Tuning a minibinder against a gammaproteobacterial thioesterase

The starting design is a 65-residue minibinder that lays its first strand along a strand of its target, a thioesterase from Gammaproteobacteria, and rests its second helix alongside. Nothing here is measured: every structure and every effect on binding is a prediction.

Target sequence: MVVHQGVAHPNMCDIMGHMTTRYYVAMFDDASYHFLFKAFGWAGDHAQTEGVGWADVKHVIDYADEVGAGDLLEISAQLEKIGGKSLTVSYSMFNISRNNLAATLQSTSVYFDLTARKAIPITDAMRDQASTYLAPASP

Starting binder: GYRVMIFTWNGYQVVHQEARDDEDFSEEDQKAAYDRAIEIVEALDDEDKEDFLEMLKEVRDDLFS

The two are predicted to dock like this:
Amino acid sequence: MVVHQGVAHPNMCDIMGHMTTRYYVAMFDDASYHFLFKAFGWAGDHAQTEGVGWADVKHVIDYADEVGAGDLLEISAQLEKIGGKSLTVSYSMFNISRNNLAATLQSTSVYFDLTARKAIPITDAMRDQASTYLAPASP
Amino acid sequence: GYRVMIFTWNGYQVVHQEARDDEDFSEEDQKAAYDRAIEIVEALDDEDKEDFLEMLKEVRDDLFS
Repeated sequence: MVVHQGVAHPNMCDIMGHMTTRYYVAMFDDASYHFLFKAFGWAGDHAQTEGVGWADVKHVIDYADEVGAGDLLEISAQLEKIGGKSLTVSYSMFNISRNNLAATLQSTSVYFDLTARKAIPITDAMRDQASTYLAPASP
Repeated sequence: GYRVMIFTWNGYQVVHQEARDDEDFSEEDQKAAYDRAIEIVEALDDEDKEDFLEMLKEVRDDLFS
């Protein structure tokens, strides 16, 4: 599902006109907030109101192609796995202007009690809510 | 293309970077990456590493048990 749409503005690019890795990461970060909201109804203010959040543990970023100034980008997300306490989400940054894959992120995070500072179980209600986004197992 | 892998917890990181062609990252490779990160953190001479080790092991077991 689509979770971010962006443009590589000239101020995101180096002297050679290529978007720097900082902005690939920033756009993936934006996408992750939109994913968590769509999948679980979680927004960043829940840290203050409910004392729960998501803590990143692992990022795997594959940089596949350069992004040029003015290129239109679209990030889609797929839920790969729901563990007992962990969540694995894959993001694909597609360059619409060039019709190619720019980069991917695989993110592993844990459901987290901010007061106790501990990973906590993903609830059955959360699993049911997110199950429609879960990808089939890889062949 | 190239791949950057980052394990992170509470301000600590283990970073690995390599040249990769677009091969899938298998479940076996993912588990091995956690095992390697744990070995690296275990070898650190840092008295505050225990929280990071505990989290890496917990997540590995949660994903691959």

Binder Tyr2, Val4, Ile6 and Thr8 make backbone hydrogen bonds with target Tyr63, Ile61, His59 and Val57, respectively. Binder Trp9 lies on a hydrophobic patch, while binder Asp62, in the second helix, hydrogen-bonds to the target backbone from Gly84 to Ser86. Each round applies its swaps to the running best, initially this design.

1. What does Y2R/M5F do to the first strand? Predicted binding is about unchanged, so the starting design stays. Binder Arg2 keeps tyrosine's backbone bond and packing with target Tyr63. Binder Phe5 touches target Val60 but drops methionine's contact with Lys58, and binder Thr8 loses its packing, all with little net effect.

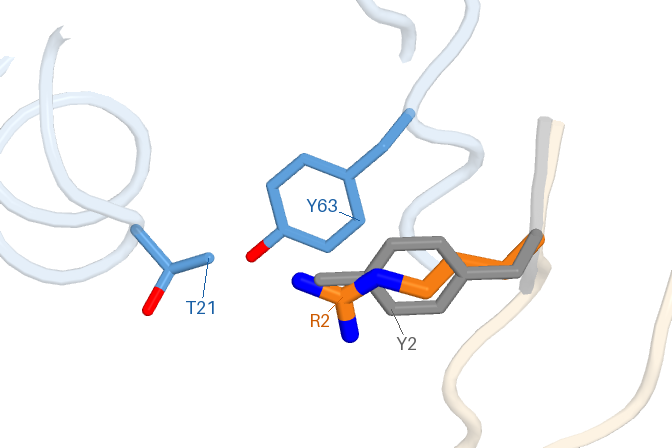
Y2R near target Thr21 and Tyr63, with the old side chain gray, the new one orange and target residues blue. Each close-up shows one of several predicted models, with close polar atoms joined by dashes; a bond that most other predictions lack is treated as absent in the text.

2. How does V4L/I6T/E58K/L63P fare? It is predicted to bind far more weakly and is dropped. No reliable pose emerges, so explanations are inferences. Lysine puts a positive charge where binder Glu58 paired with target Lys85, and proline may distort the helix where binder Leu63 met target Lys81.

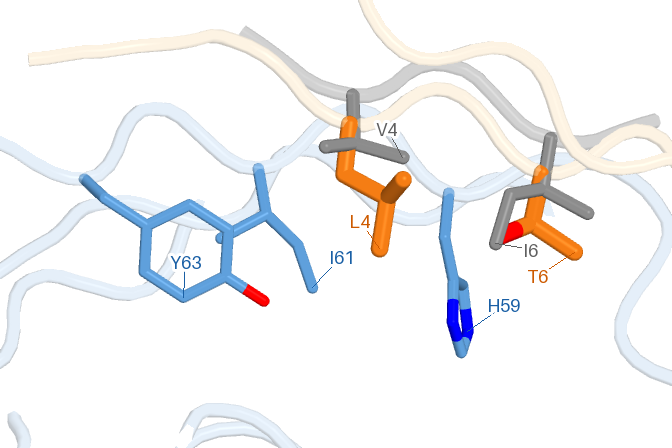
V4L and I6T with target His59, Ile61 and Tyr63.

3. What follows from T8H/M55V/E58W/D62T? Much weaker predicted binding, with no dependable placement, so the start is kept. The swaps remove binder Glu58's salt bridge partner charge and the binder Asp62 carboxylate beside target Gly84 to Ser86. Either loss could matter, as could altered packing at binder positions 8 and 55.

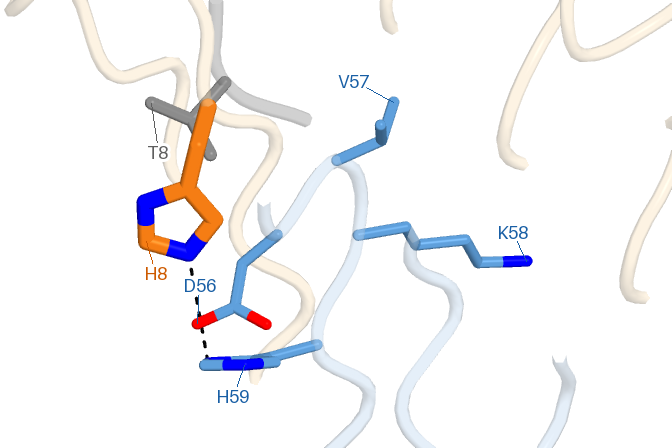
T8H with target Asp56, Val57, Lys58 and His59.

4. What about M5E/R20I/E58L? This variant is predicted to bind more tightly and becomes the running best. Where Met5 only packed, binder Glu5 forms a salt bridge with target Lys58. Binder Ile20 reaches target Asp62, whereas arginine had no lasting contact. Binder Leu58 trades a salt bridge with target Lys85 for packing against Lys85 and Ala119. Together these gains seem to outweigh that bridge and binder Asn10's lost hydrogen bond to target Arg117.

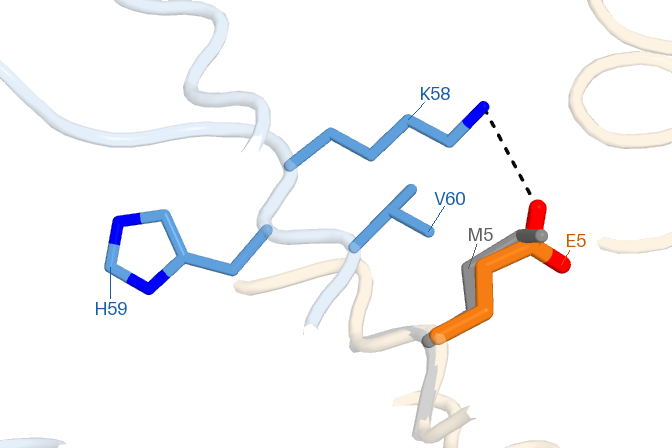
M5E with target Lys58, His59 and Val60.

5. Where does E5A/F7L/Y34L/L58Y lead? The design is predicted to bind far more weakly, cannot be placed with confidence and is discarded. Binder Glu5, Phe7 and Tyr34 all contacted target Lys58, so removing a charge and two rings plausibly dismantles that lysine's seat. The bulkier binder Tyr58 may also contribute.

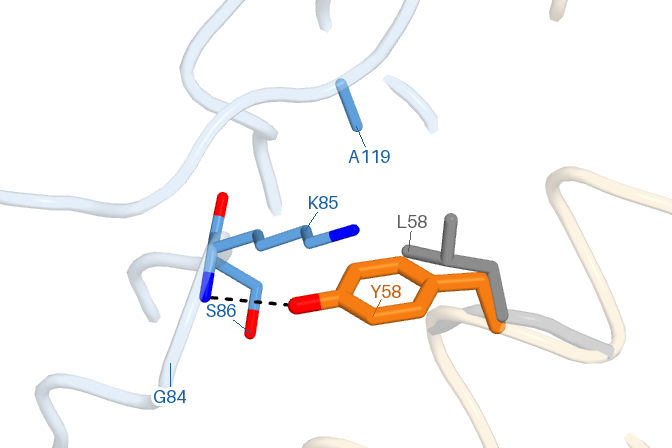
L58Y with target Gly84, Lys85, Ser86 and Ala119.

6. How does E5K/D62S compare? Binding is predicted to be far weaker, with no trustworthy pose, and neither swap is kept. Binder Lys5 would face the like charge of target Lys58. Serine, shorter than binder Asp62 and neutral, probably cannot reproduce its hydrogen bonds to target Gly84, Lys85 and Ser86.

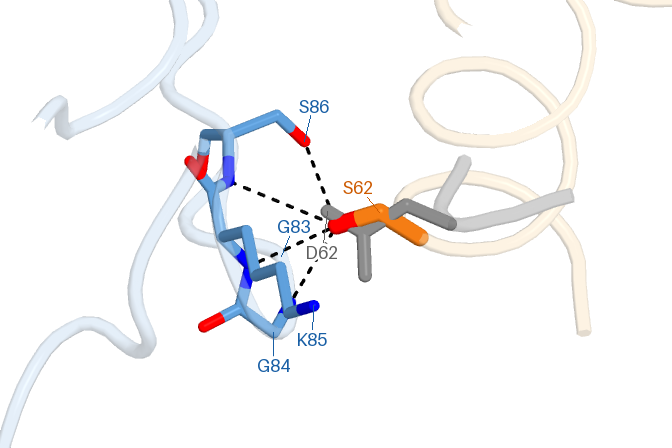
D62S with target Gly83, Gly84, Lys85 and Ser86.

7. What is the effect of F25D/D51E? The pair is predicted to bind more tightly and is carried forward. Binder Asp25 gives up phenylalanine's contact with target Val60. Binder Glu51, one methylene longer than the unengaged aspartate, reaches target Arg117 for a salt bridge. The round does not separate the swaps, so the bridge need not be the cause.

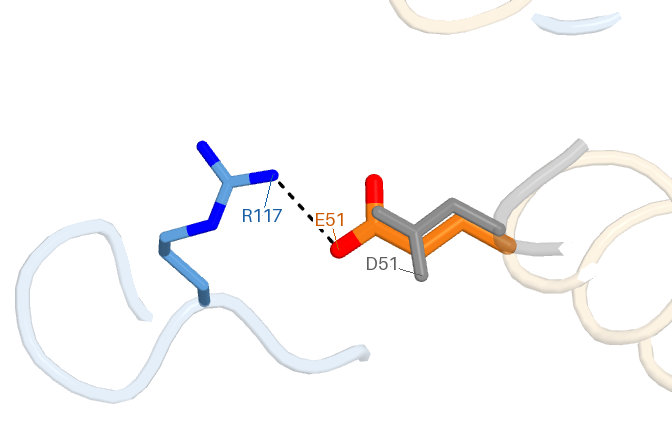
D51E with target Arg117.

8. What happens with I6T/T8S/D48N/F64Y? Tighter binding is predicted, making this the running best. Binder Thr6 and Ser8 preserve the backbone bonds to target His59 and Val57, though serine loses threonine's packing. Binder Asn48 stays off the target, and Tyr64 only grazes target Lys81. Binder Leu63 gains contact with target Ser86 as binder Leu58 leaves target Lys85. These small shifts do not clearly explain the gain.

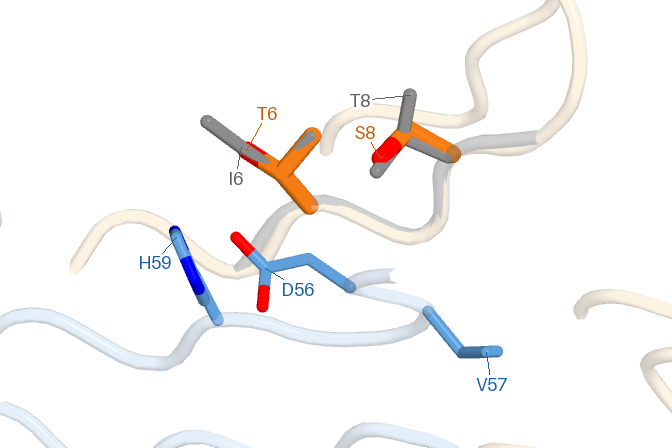
I6T and T8S with target Asp56, Val57 and His59.

9. How does the design respond to E5W/I20K/L63W? It is predicted to bind more weakly, so the running best holds. Binder Trp5 still touches target Lys58 and Val60 but cannot form a salt bridge, and binder Lys20 keeps the contact with target Asp62. Binder Trp63 meets target Thr88 instead of Ser86, while binder Glu27 loses its bridge to target Lys81. The lost charge pairs may outweigh new hydrogen bonds from binder Gln30.

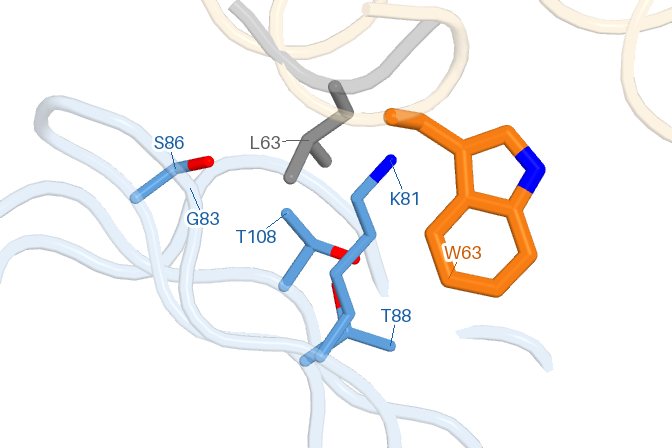
L63W with target Lys81, Ser86 and Thr88.

10. What does E27D/E50D/D61A bring? Predicted binding stays about level, and the swaps are not adopted. Binder Asp27 still pairs with target Lys81, suggesting that either acid serves. Binder positions 50 and 61 make no persistent target contact before or after.

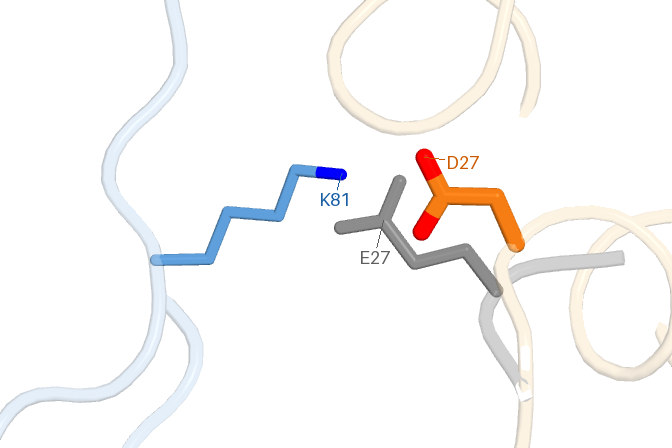
E27D with target Lys81.

11. How does Y2L/F7L/N10W turn out? This variant is predicted to bind much more weakly and is set aside. Binder Leu2 keeps the backbone bond to target Tyr63 but loses the packing. Binder Leu7 still touches target Lys58, and binder Trp10 rests against target Arg117, which asparagine only brushed. Losing the Phe7 ring or accommodating tryptophan may be costly, but the contacts do not explain so large a drop.

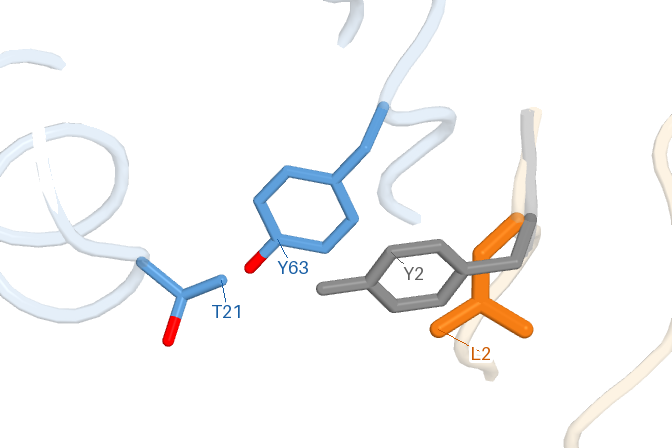
Y2L with target Thr21 and Tyr63.

12. What comes of Y2W/E51D? The design is predicted to bind about as tightly as the running best, which stays. Binder Trp2 keeps only the backbone bond to target Tyr63, and binder Asp51 loses the bridge to target Arg117. Neither the packing at position 2 nor that bridge therefore seems essential.

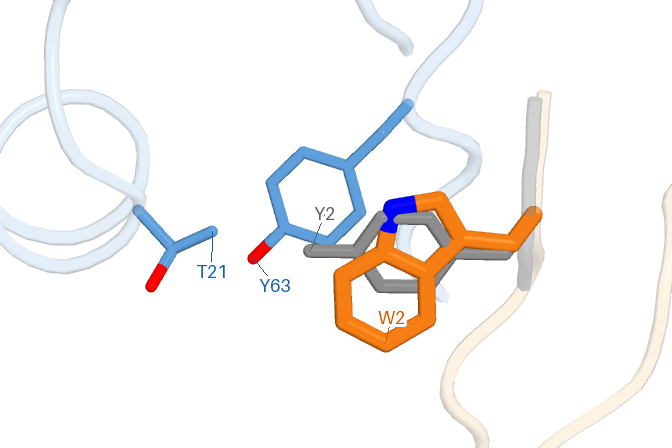
Y2W with target Thr21 and Tyr63.

13. What results from V4F/L63W? Far weaker binding is predicted, and both swaps are dropped. Binder Phe4 retains valine's contacts. Binder Trp63 keeps the hydrogen bond to target Lys81 but loses leucine's packing against Lys81 and Ser86. Binder Glu27 again loses its bridge, and binder Trp9 and Met55 leave target Val110, suggesting that added bulk unsettles the neighbors.

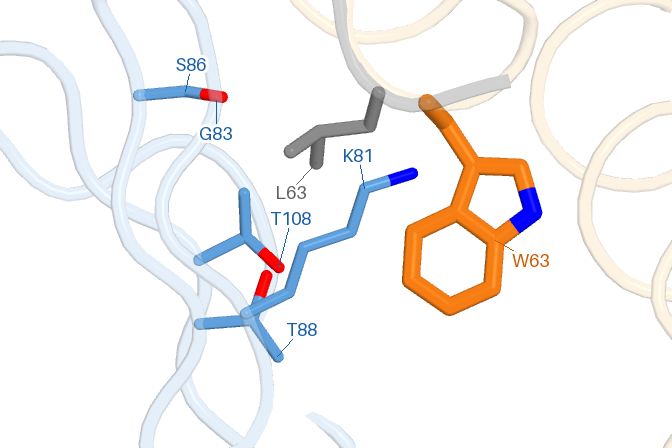
L63W with target Lys81, Ser86, Thr88 and Thr108.

14. What about Y12L/I40A? The variant is predicted to bind more tightly and takes over as the running best. Binder positions 12, in the second strand, and 40, in the first helix, have no sustained target contact in either form. Contacts thus offer no explanation, though smaller side chains might change how the binder itself settles.

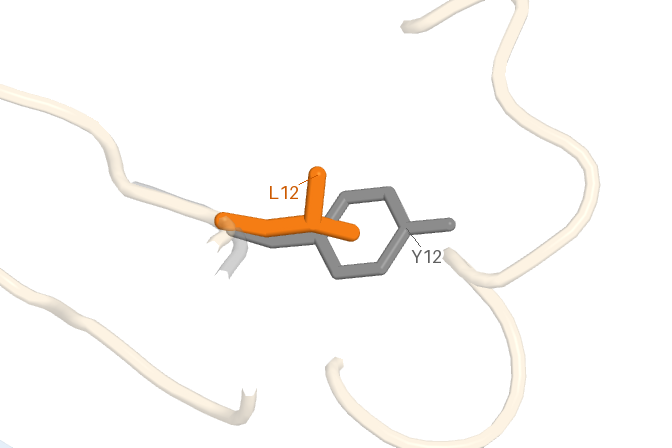
Y12L, with no target residue near enough to draw.

15. How does Y2F/V4P/D62N compare? It is predicted to bind far more weakly, lacks a reliable pose and is discarded. Proline has no backbone NH, so it probably disrupts the pairing of binder position 4 with target Ile61. Asparagine also removes binder Asp62's charge beside target Gly84 to Ser86.

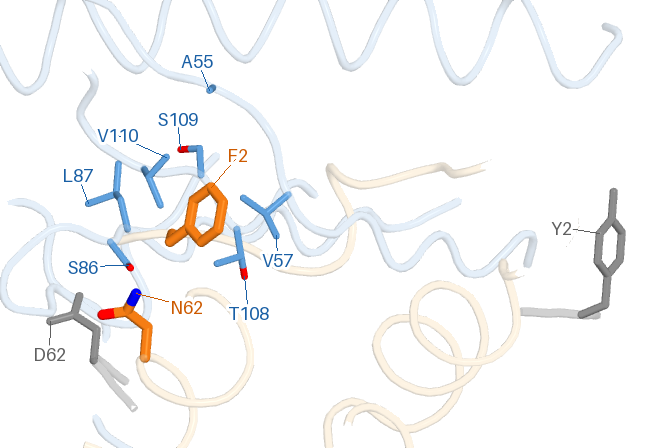
Y2F/D62N laid onto the earlier design's pose, with target residues including Val57, Ser86 and Val110.

16. What does L44F/S65G do? Predicted binding is essentially the same, and the running best stands. Neither binder position engages the target steadily, before or after. Binder Asp62 loses its packing against target Lys85 at no evident cost.

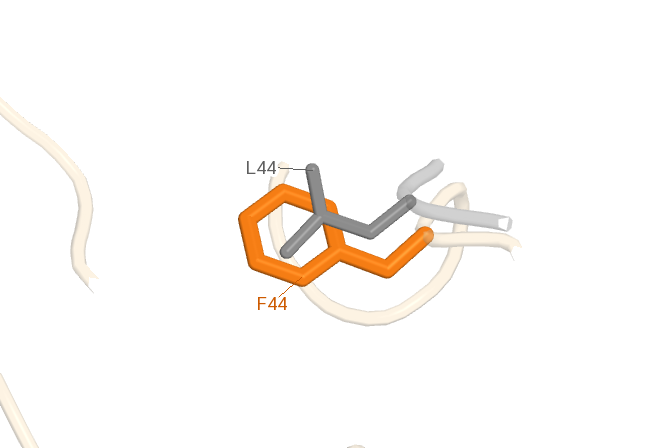
L44F, with no target residue near enough to draw.

17. Where does R3Y/F7W leave the design? It is predicted to bind much more weakly, so neither swap is retained. Binder Tyr3 still lies against target Val60 and Asp62 but loses arginine's salt bridge to the latter. Binder Trp7 stays on target Lys58, while binder Val59 parts from target Val57. The missing charge, the larger ring or both could be responsible.

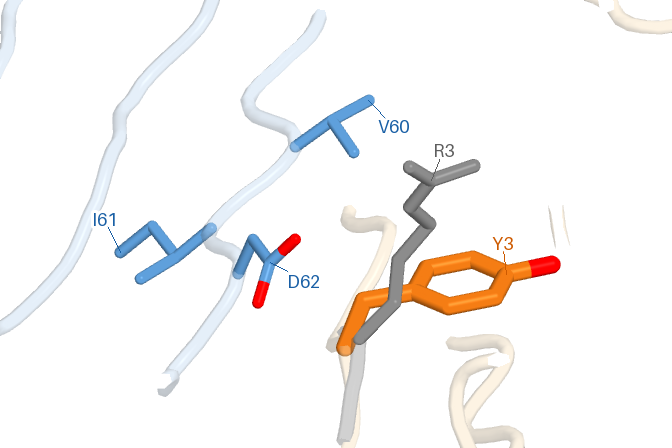
R3Y with target Val60, Ile61 and Asp62.

18. What is the effect of V4T/S8T? There is little change in predicted binding, and the running best remains. Binder Thr4 loses valine's packing against target Tyr63, while binder Thr8 regains packing against target Val57. Both keep their backbone bonds, consistent with threonine's liking for strands.

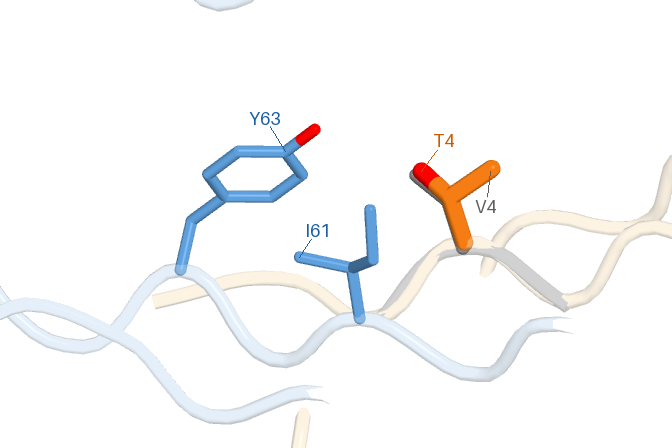
V4T with target Ile61 and Tyr63.

19. How does R3H/Y34S/L63W fare? The variant is predicted to bind far more weakly and is dropped, with no dependable pose to inspect. Histidine probably forfeits binder Arg3's bridge to target Asp62, and serine removes the binder Tyr34 ring from target Lys58. Tryptophan may again fit poorly near target Lys81.

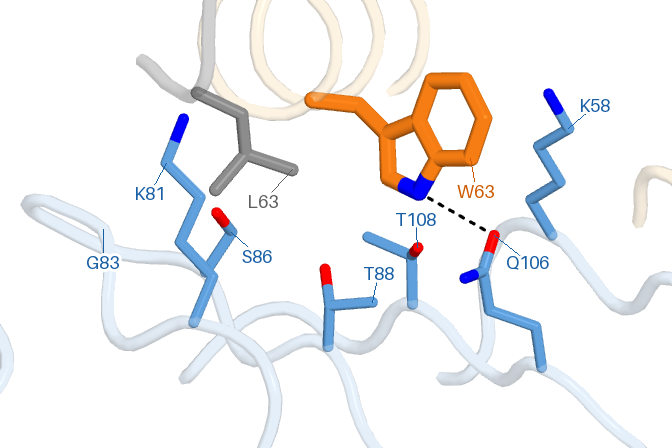
L63W with target Lys58, Lys81, Ser86 and Thr88.

The overall best is the design from round 14, which is predicted to bind far more tightly than the start and has a confidently modelled interface. It carries M5E/I6T/T8S/Y12L/R20I/F25D/I40A/D48N/D51E/E58L/F64Y.

Final binder: GYRVETFSWNGLQVVHQEAIDDEDDSEEDQKAAYDRAIEAVEALDDENKEEFLEMLKLVRDDLYS

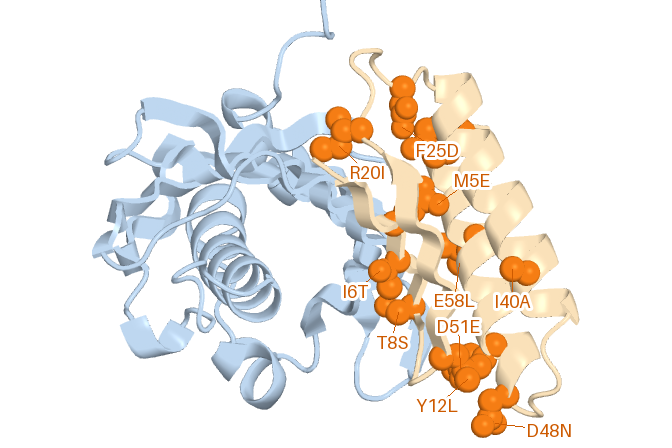
The final complex, with the target pale blue, the binder pale orange and side chains that differ from the start as orange spheres.

The predictions favor a binder strand whose positions 2, 4, 6 and 8 pair with the target backbone from Tyr63 to Val57. Several side chains are tolerated there, including threonine at 4, 6 and 8. Between them, the favored set is binder Arg3 opposite target Asp62, with binder Glu5, Phe7 and the helix's Tyr34 around target Lys58. Glu5 offers a complementary charge, although the final model shows only its packing. Binder Trp9, never varied, covers target Ala55, Val57, Val110 and Phe112.

In the helices, the predictions favor binder Asp62 against target Gly84 to Ser86, and binder Leu63 plus an acid at position 27 beside target Lys81. The nonpolar binder residues Met55, Leu58 and Val59 meet target Val110, Ala119 and Val57, respectively.

The swaps to avoid are proline in the paired strand or second helix, tryptophan at binder position 63, and replacements of binder Arg3, Glu5, Phe7, Tyr34 or Asp62. Each appears only alongside other swaps, so its own cost is inferred, but every round containing one is predicted to weaken binding.